The target was the helicase ATP-binding domain of DBP7, an ATP-dependent RNA helicase from Candida glabrata: ILQNADKTDFFIHAQTGSGKTLAYLLPIFSAILGMGDHIDRKSGCFALIIAPTRELASQIYHVTTMLANCCHYLVPCLLIGGERKKSEKARLRKGCNFIIGTPGRILDHFQNTKVIKEQMQSSLRYVVLDEGDKLMELGFEETINQIMEIVNSMDVITRKYPKLPNRIVHLLCSATKNNEVAKLSKRSLDNYKVI

The starting binder was a nanobody of 123 residues: DVQLVESGGGLVQPGGSLRLSCAASGFSISNYAMGWFRQAPGKEREFIGAIRWDANIRFYAVSEWGRFTISRDNSKNTLYLQMNSLRPEDTAVYYCAAGGKLGNILNLEFDYWGQGTLVTVSS

Structure prediction before any mutation:
Amino acid sequence: ILQNADKTDFFIHAQTGSGKTLAYLLPIFSAILGMGDHIDRKSGCFALIIAPTRELASQIYHVTTMLANCCHYLVPCLLIGGERKKSEKARLRKGCNFIIGTPGRILDHFQNTKVIKEQMQSSLRYVVLDEGDKLMELGFEETINQIMEIVNSMDVITRKYPKLPNRIVHLLCSATKNNEVAKLSKRSLDNYKVI
Amino acid sequence: DVQLVESGGGLVQPGGSLRLSCAASGFSISNYAMGWFRQAPGKEREFIGAIRWDANIRFYAVSEWGRFTISRDNSKNTLYLQMNSLRPEDTAVYYCAAGGKLGNILNLEFDYWGQGTLVTVSS
């Protein structure tokens, strides 16, 4: 039934900024809500959203919070630095269905905070790289590569959430289609072509 | 009646380009997400890309990155697919489709389908 996400990753070419966050958030929310009322903060993290700046990550977090408040008891978590890491760890421990943040802070938690992987193991189905051109411009390529190695080692247990994709779906959102952005796409594809 | 008619297919050499068109009648595409699919002989239908009603947001299957560009002209009620750097493995019947809810484009069910146009990439 979910024909496209089980077979491919997506590139989202967004020529203006105002609609692109909803372009990926609404499909993800719709899929999660399709699983029914029993899904809550303890069900695991379904989506990891990586943005190049604290400002964009905070904006995405705000939109995600608005959607969660309107529809369900889903909980996003923001990882952007500047806040005490102990506070972020405490929120992760309570359970988050979405993790949104900047590359450096996300990688730091992947390396030093056991619970972030526990929240994603077997439940993660979506990874979004928002503003891929900006991610490359600001020099995050190696950090993103390390994050993707960790993400791509995670299990997907289809029976646990049969209405979600049977794989971790990568979405790359960018205003430009250039060779630098293609590097992000190529590395994601290399990890998903082992079928 | 609702109808989608693809055109522009044909024989092209490897490395060449083609532009496919999909003319809609019986409804306005301005209210719909539109998509392109293809089906090679003996294979399942494959998603190529989709474009939202506002044309500012386009989705592509990652394998088609950089070679194919989807666009729409709502004033002509027409969807387009520009295909560059064509390879023999691009040989397939290409289908235009309409439908899908805003905000659920990754899970789209397309309500209306064209009859298809054959693209053959061969020396």

The site centred on a target strand running from D9 to A14, flanked by helices carrying A23 and P27, and V181 and A182. The binder's CDR2 and the framework after it lay along that strand, with R58, Y60 and V62 making backbone hydrogen bonds to target H13, F11 and D9, respectively. CDR3 reached toward target F10 and P27.

Residues are numbered sequentially along each chain, without an antibody scheme. Every structure and outcome here was computed, and none was measured.

The first candidate, I57S in CDR2, was predicted to weaken binding greatly. The isoleucine had rested against target A14, G19 and A23, and with serine the binder could not be placed reliably. Those small target residues offered a largely nonpolar surface, which a short hydroxyl side chain probably covered poorly.

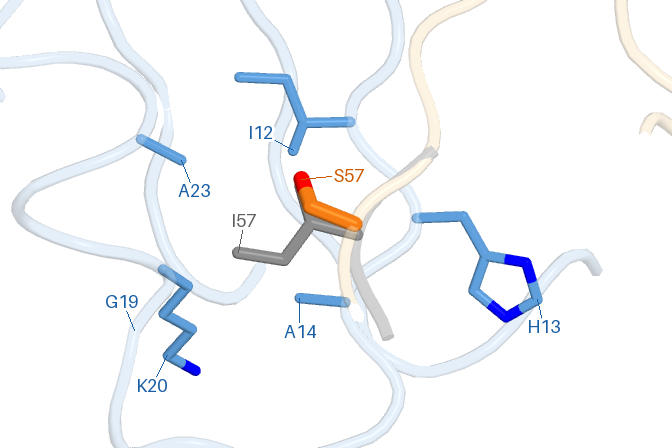
I57S overlaid on the earlier pose near target A14, G19 and A23, with the old side chain gray, the new one orange and the target's residues blue. Dashes in these pictures mark polar contacts in a single prediction; the text goes by what most predictions agree on, which may be fewer bonds.

After I57E together with N104F in CDR3, the binder was expected to hold the target far more loosely than the start, still the best design so far. I57 had covered its nonpolar patch, while N104 had only grazed target P27 and S30. The variant had no dependable docked structure. Burying a carboxylate would be costly, but the two substitutions could not be judged separately.

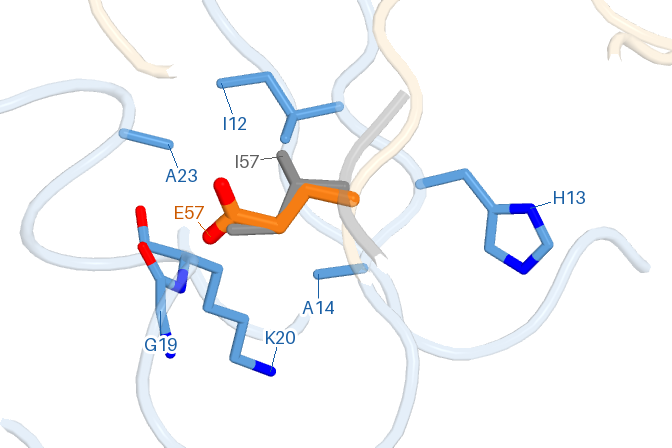
I57E with target A14, G19, K20 and A23.

Predicted affinity for the next candidate, L108Q in CDR3, stayed about the same. The leucine had made no consistent contact, and glutamine merely brushed target I1, L2, N4, A5 and T8. Binder I57 also lost its contact with target G19, at no evident cost. Leucine was kept.

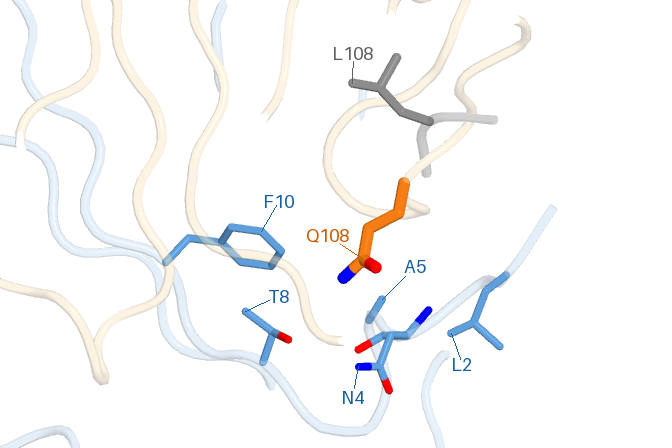
L108Q with target L2, N4, A5, T8 and F10.

R58Y in CDR2 made the binder superior to the best design so far in predicted binding, and it was carried forward. Arginine and tyrosine made the same backbone hydrogen bond to target H13, a bond that uses no side-chain atoms. Elsewhere, binder I57 lost contact with target G19. These contacts did not explain the gain.

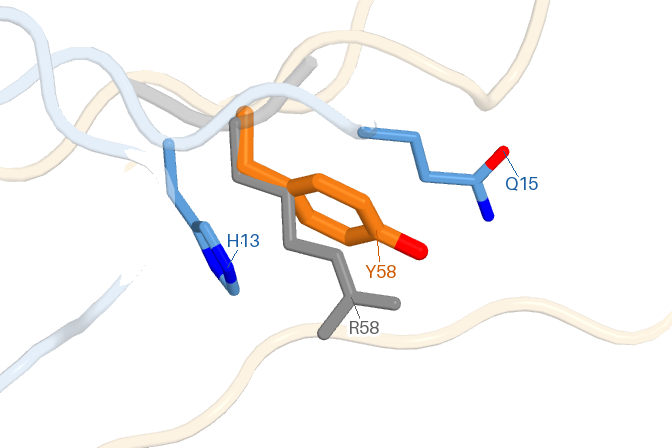
R58Y with target H13 and Q15.

The L108Q variant of this new design was computed to bind about as well as its parent. Here the leucine had leaned on target N4 and F10, whereas glutamine only skimmed N4. Binder L106 gained a backbone hydrogen bond to target N4, which may have offset the lost packing. The substitution was not retained.

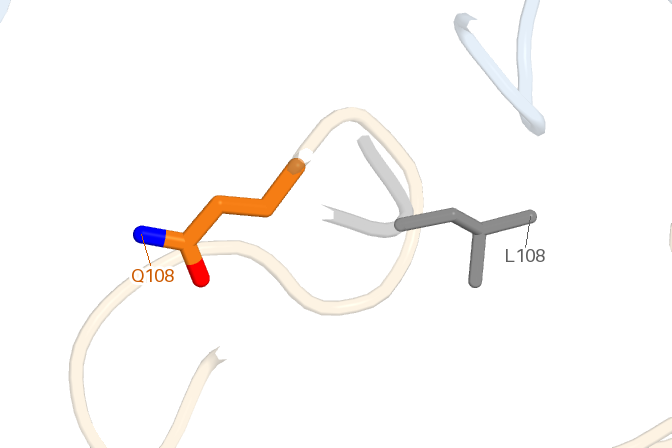
L108Q, with the earlier binder overlaid on the new pose.

With L106V in CDR3, modelled binding stayed roughly level. Leucine had nestled against target F10, P27 and L171 and made a backbone hydrogen bond to target A5. Valine lost that bond but reached the same hydrophobic cluster, suggesting that a smaller aliphatic side chain sufficed. The design kept L106.

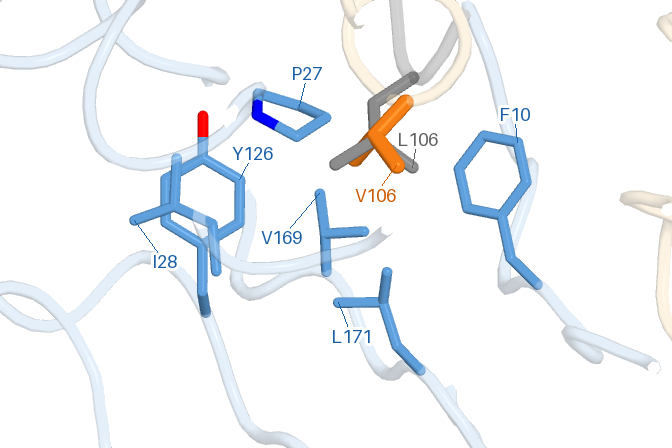
L106V with target F10, P27, I28 and L171.

N107D, one position along, left predicted binding essentially unchanged. Asparagine had lightly touched the target from L2 to A5, and aspartate grazed only L2 and Q3. Such a peripheral position could presumably leave a charge exposed to water. This candidate was set aside.

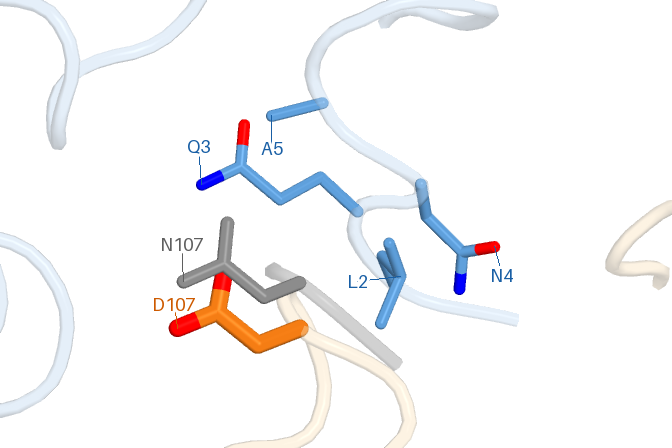
N107D with target L2, Q3, N4 and A5.

After Y58K in CDR2 and G103T in CDR3, the binder was predicted to grip more tightly than the best design so far, and both substitutions went forward. Lysine preserved the backbone bond to target H13, and neither glycine nor threonine at 103 made a lasting contact. Binder I57 traded target A14 for S18. Threonine might have restrained a flexible loop, or lysine might have suited the strand edge, but neither change was tested alone.

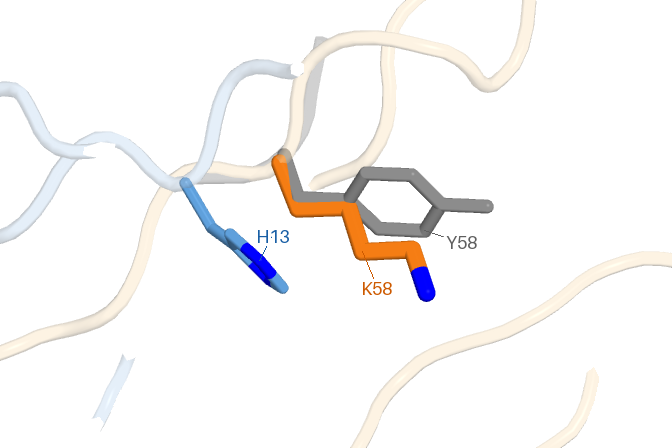
Y58K with target H13.

Predicted affinity for the candidate combining I57Y and N107D went down sharply. I57 had sat against target S18 and A23, N107 had just reached target Q3, and no convincing complex emerged once they were replaced. Since N107D alone had been neutral in an earlier background, tyrosine was the likelier cause. Its ring may have been too large for the space between the target's strand and helix.

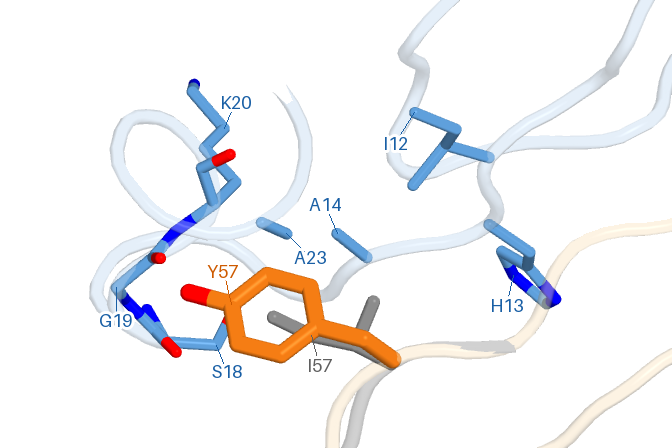
I57Y overlaid on the earlier pose near target A14, S18, G19 and A23.

L108E made the binder far inferior to the best design so far in computed binding. Leucine had lain against target N4, while the glutamate variant found no reliable placement. Glutamine, of similar size, had been tolerated here, so the negative charge was the probable difficulty, perhaps because it is costly to strip of water at an interface.

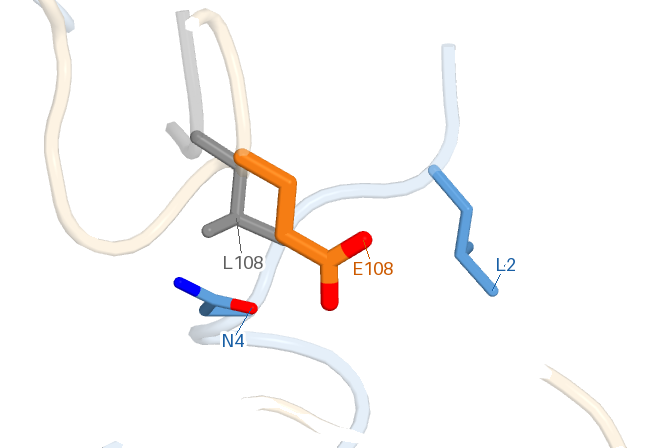
L108E overlaid on the earlier pose near target L2 and N4.

The variant with L106Y and N107W was predicted to bind much worse. L106 had engaged target F10, P27 and L171, but tyrosine managed only a glancing contact with P27. Position 107 moved from the fringe of target Q3 to lie, as tryptophan, against target P27 and S30. The bulky pair seemed to have pulled CDR3 off its hydrophobic cluster, though neither substitution could be blamed alone.

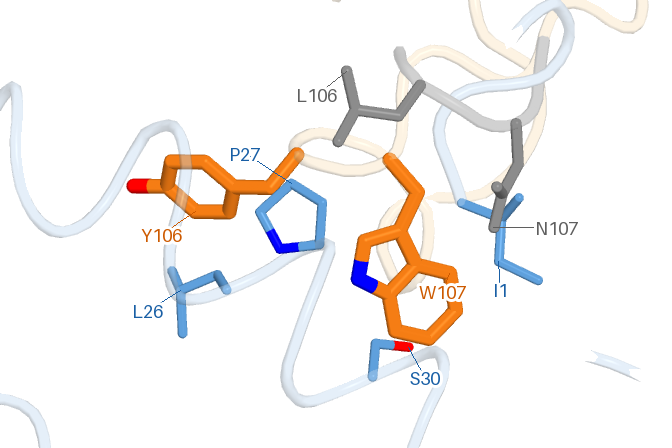
L106Y and N107W near target I1, L26, P27 and S30, with the earlier binder overlaid on the new pose.

Given L108Y, expected binding held about steady. Tyrosine touched target N4 more lightly than leucine had. Meanwhile, binder R45 gained a hydrogen bond through its backbone to target K7, and binder I57 shifted from target S18 to A14. Position 108 apparently had room for a large neutral residue, but leucine stayed.

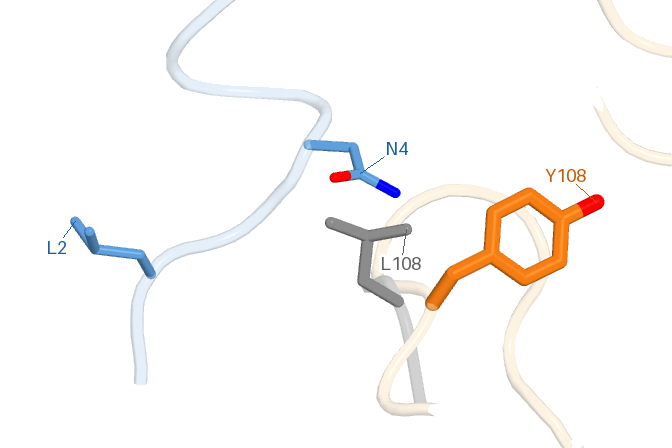
L108Y with target L2 and N4.

I57P severely weakened predicted binding. Isoleucine had contacted target S18 and A23, and the proline variant yielded no trustworthy arrangement of the two proteins. Proline has less reach and lacks a backbone NH, so it may have both uncovered the patch and distorted the segment paired with the target strand.

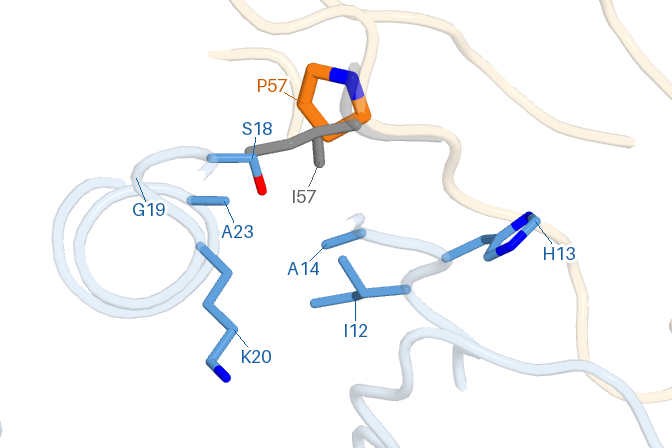
I57P overlaid on the earlier pose near target H13, A14, S18 and A23.

After I57Q, the modelled hold on the target was much looser than that of the best design so far. The isoleucine's fit against target S18 and A23 again gave way to an uncertain placement. Glutamine is uncharged and longer than serine, which suggested that length alone could not replace a branched, nonpolar side chain.

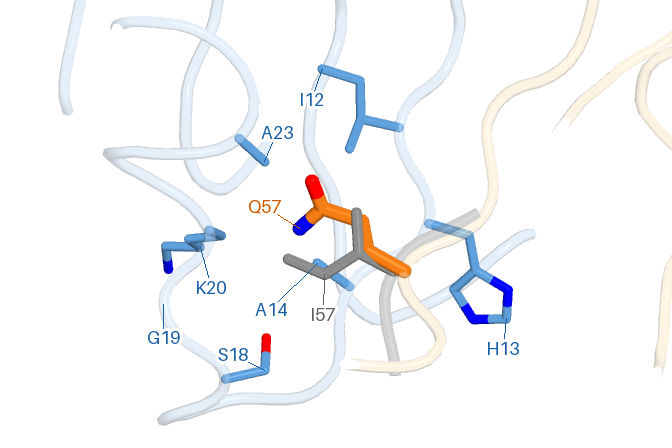
I57Q overlaid on the earlier pose near target A14, S18, G19 and A23.

Predicted affinity for R52H in CDR2 went up, and this candidate became the best design so far. Arginine had brushed target S18 and G19, whereas histidine made no persistent contact. Farther along, binder V62 gained packing against target F11. Removing a long, charged side chain from the rim may have let the paired strands settle, although the evidence was indirect.

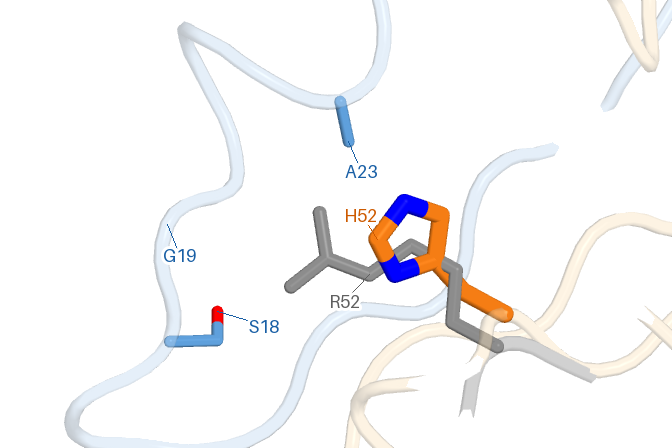
R52H with target S18, G19 and A23.

N104W in CDR3 left the binder far inferior to the best design so far in predicted binding. Asparagine had rested on target P27 and hydrogen-bonded to its backbone, while tryptophan had no stable contact. Binder L108 also lost target F10, and new contacts from binder F47 and A61 to target N4 and T8, respectively, did not compensate. The small amide probably secured the loop in a way the large ring could not.

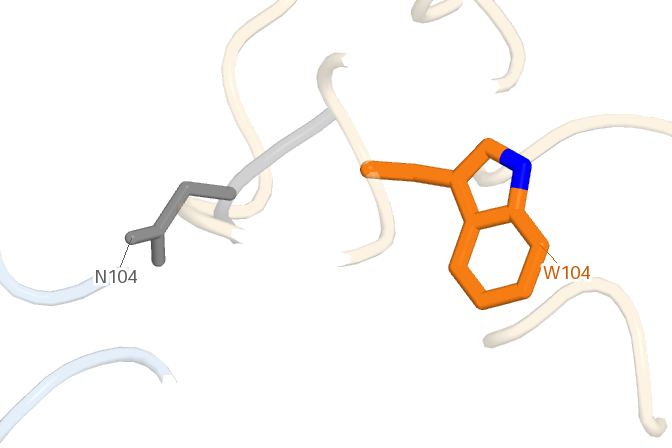
N104W, with the earlier binder overlaid on the new pose.

The best design overall differed from the start by R52H, R58K and G103T. It had a confidently modelled interface and was predicted to bind far better than the start. Its sequence was: DVQLVESGGGLVQPGGSLRLSCAASGFSISNYAMGWFRQAPGKEREFIGAIHWDANIKFYAVSEWGRFTISRDNSKNTLYLQMNSLRPEDTAVYYCAAGGKLTNILNLEFDYWGQGTLVTVSS

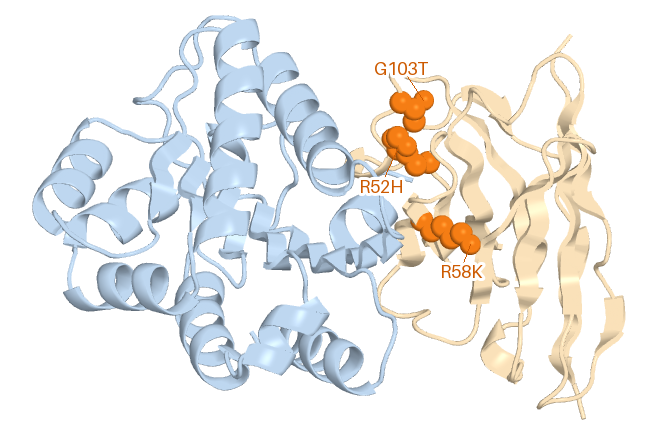
The final complex, with the target pale blue, the binder pale orange and the side chains that differ from the start as orange spheres.

What the predictions favored was backbone pairing along the target strand, surrounded by nonpolar packing. Binder K58, Y60 and V62 bonded to target H13, F11 and D9. Binder F47 met target F10, binder F59 covered target I12 and A23, and binder W65 lay against target F11, K177, V181 and A182. Of these binder positions only 58 was varied, so the case for the others rested on contacts alone.

Among the varied positions, the predictions favored isoleucine at 57, an aliphatic residue such as leucine or valine at 106, and a small hydrogen-bonding asparagine at 104. They also preferred histidine to arginine at 52, and lysine at 58 together with threonine at 103. Position 107 accepted asparagine or aspartate, and 108 accepted each neutral residue tried. They argued against polar residues, bulky rings or proline at 57, tryptophan at 104, paired aromatics at 106 and 107, and a negative charge at 108.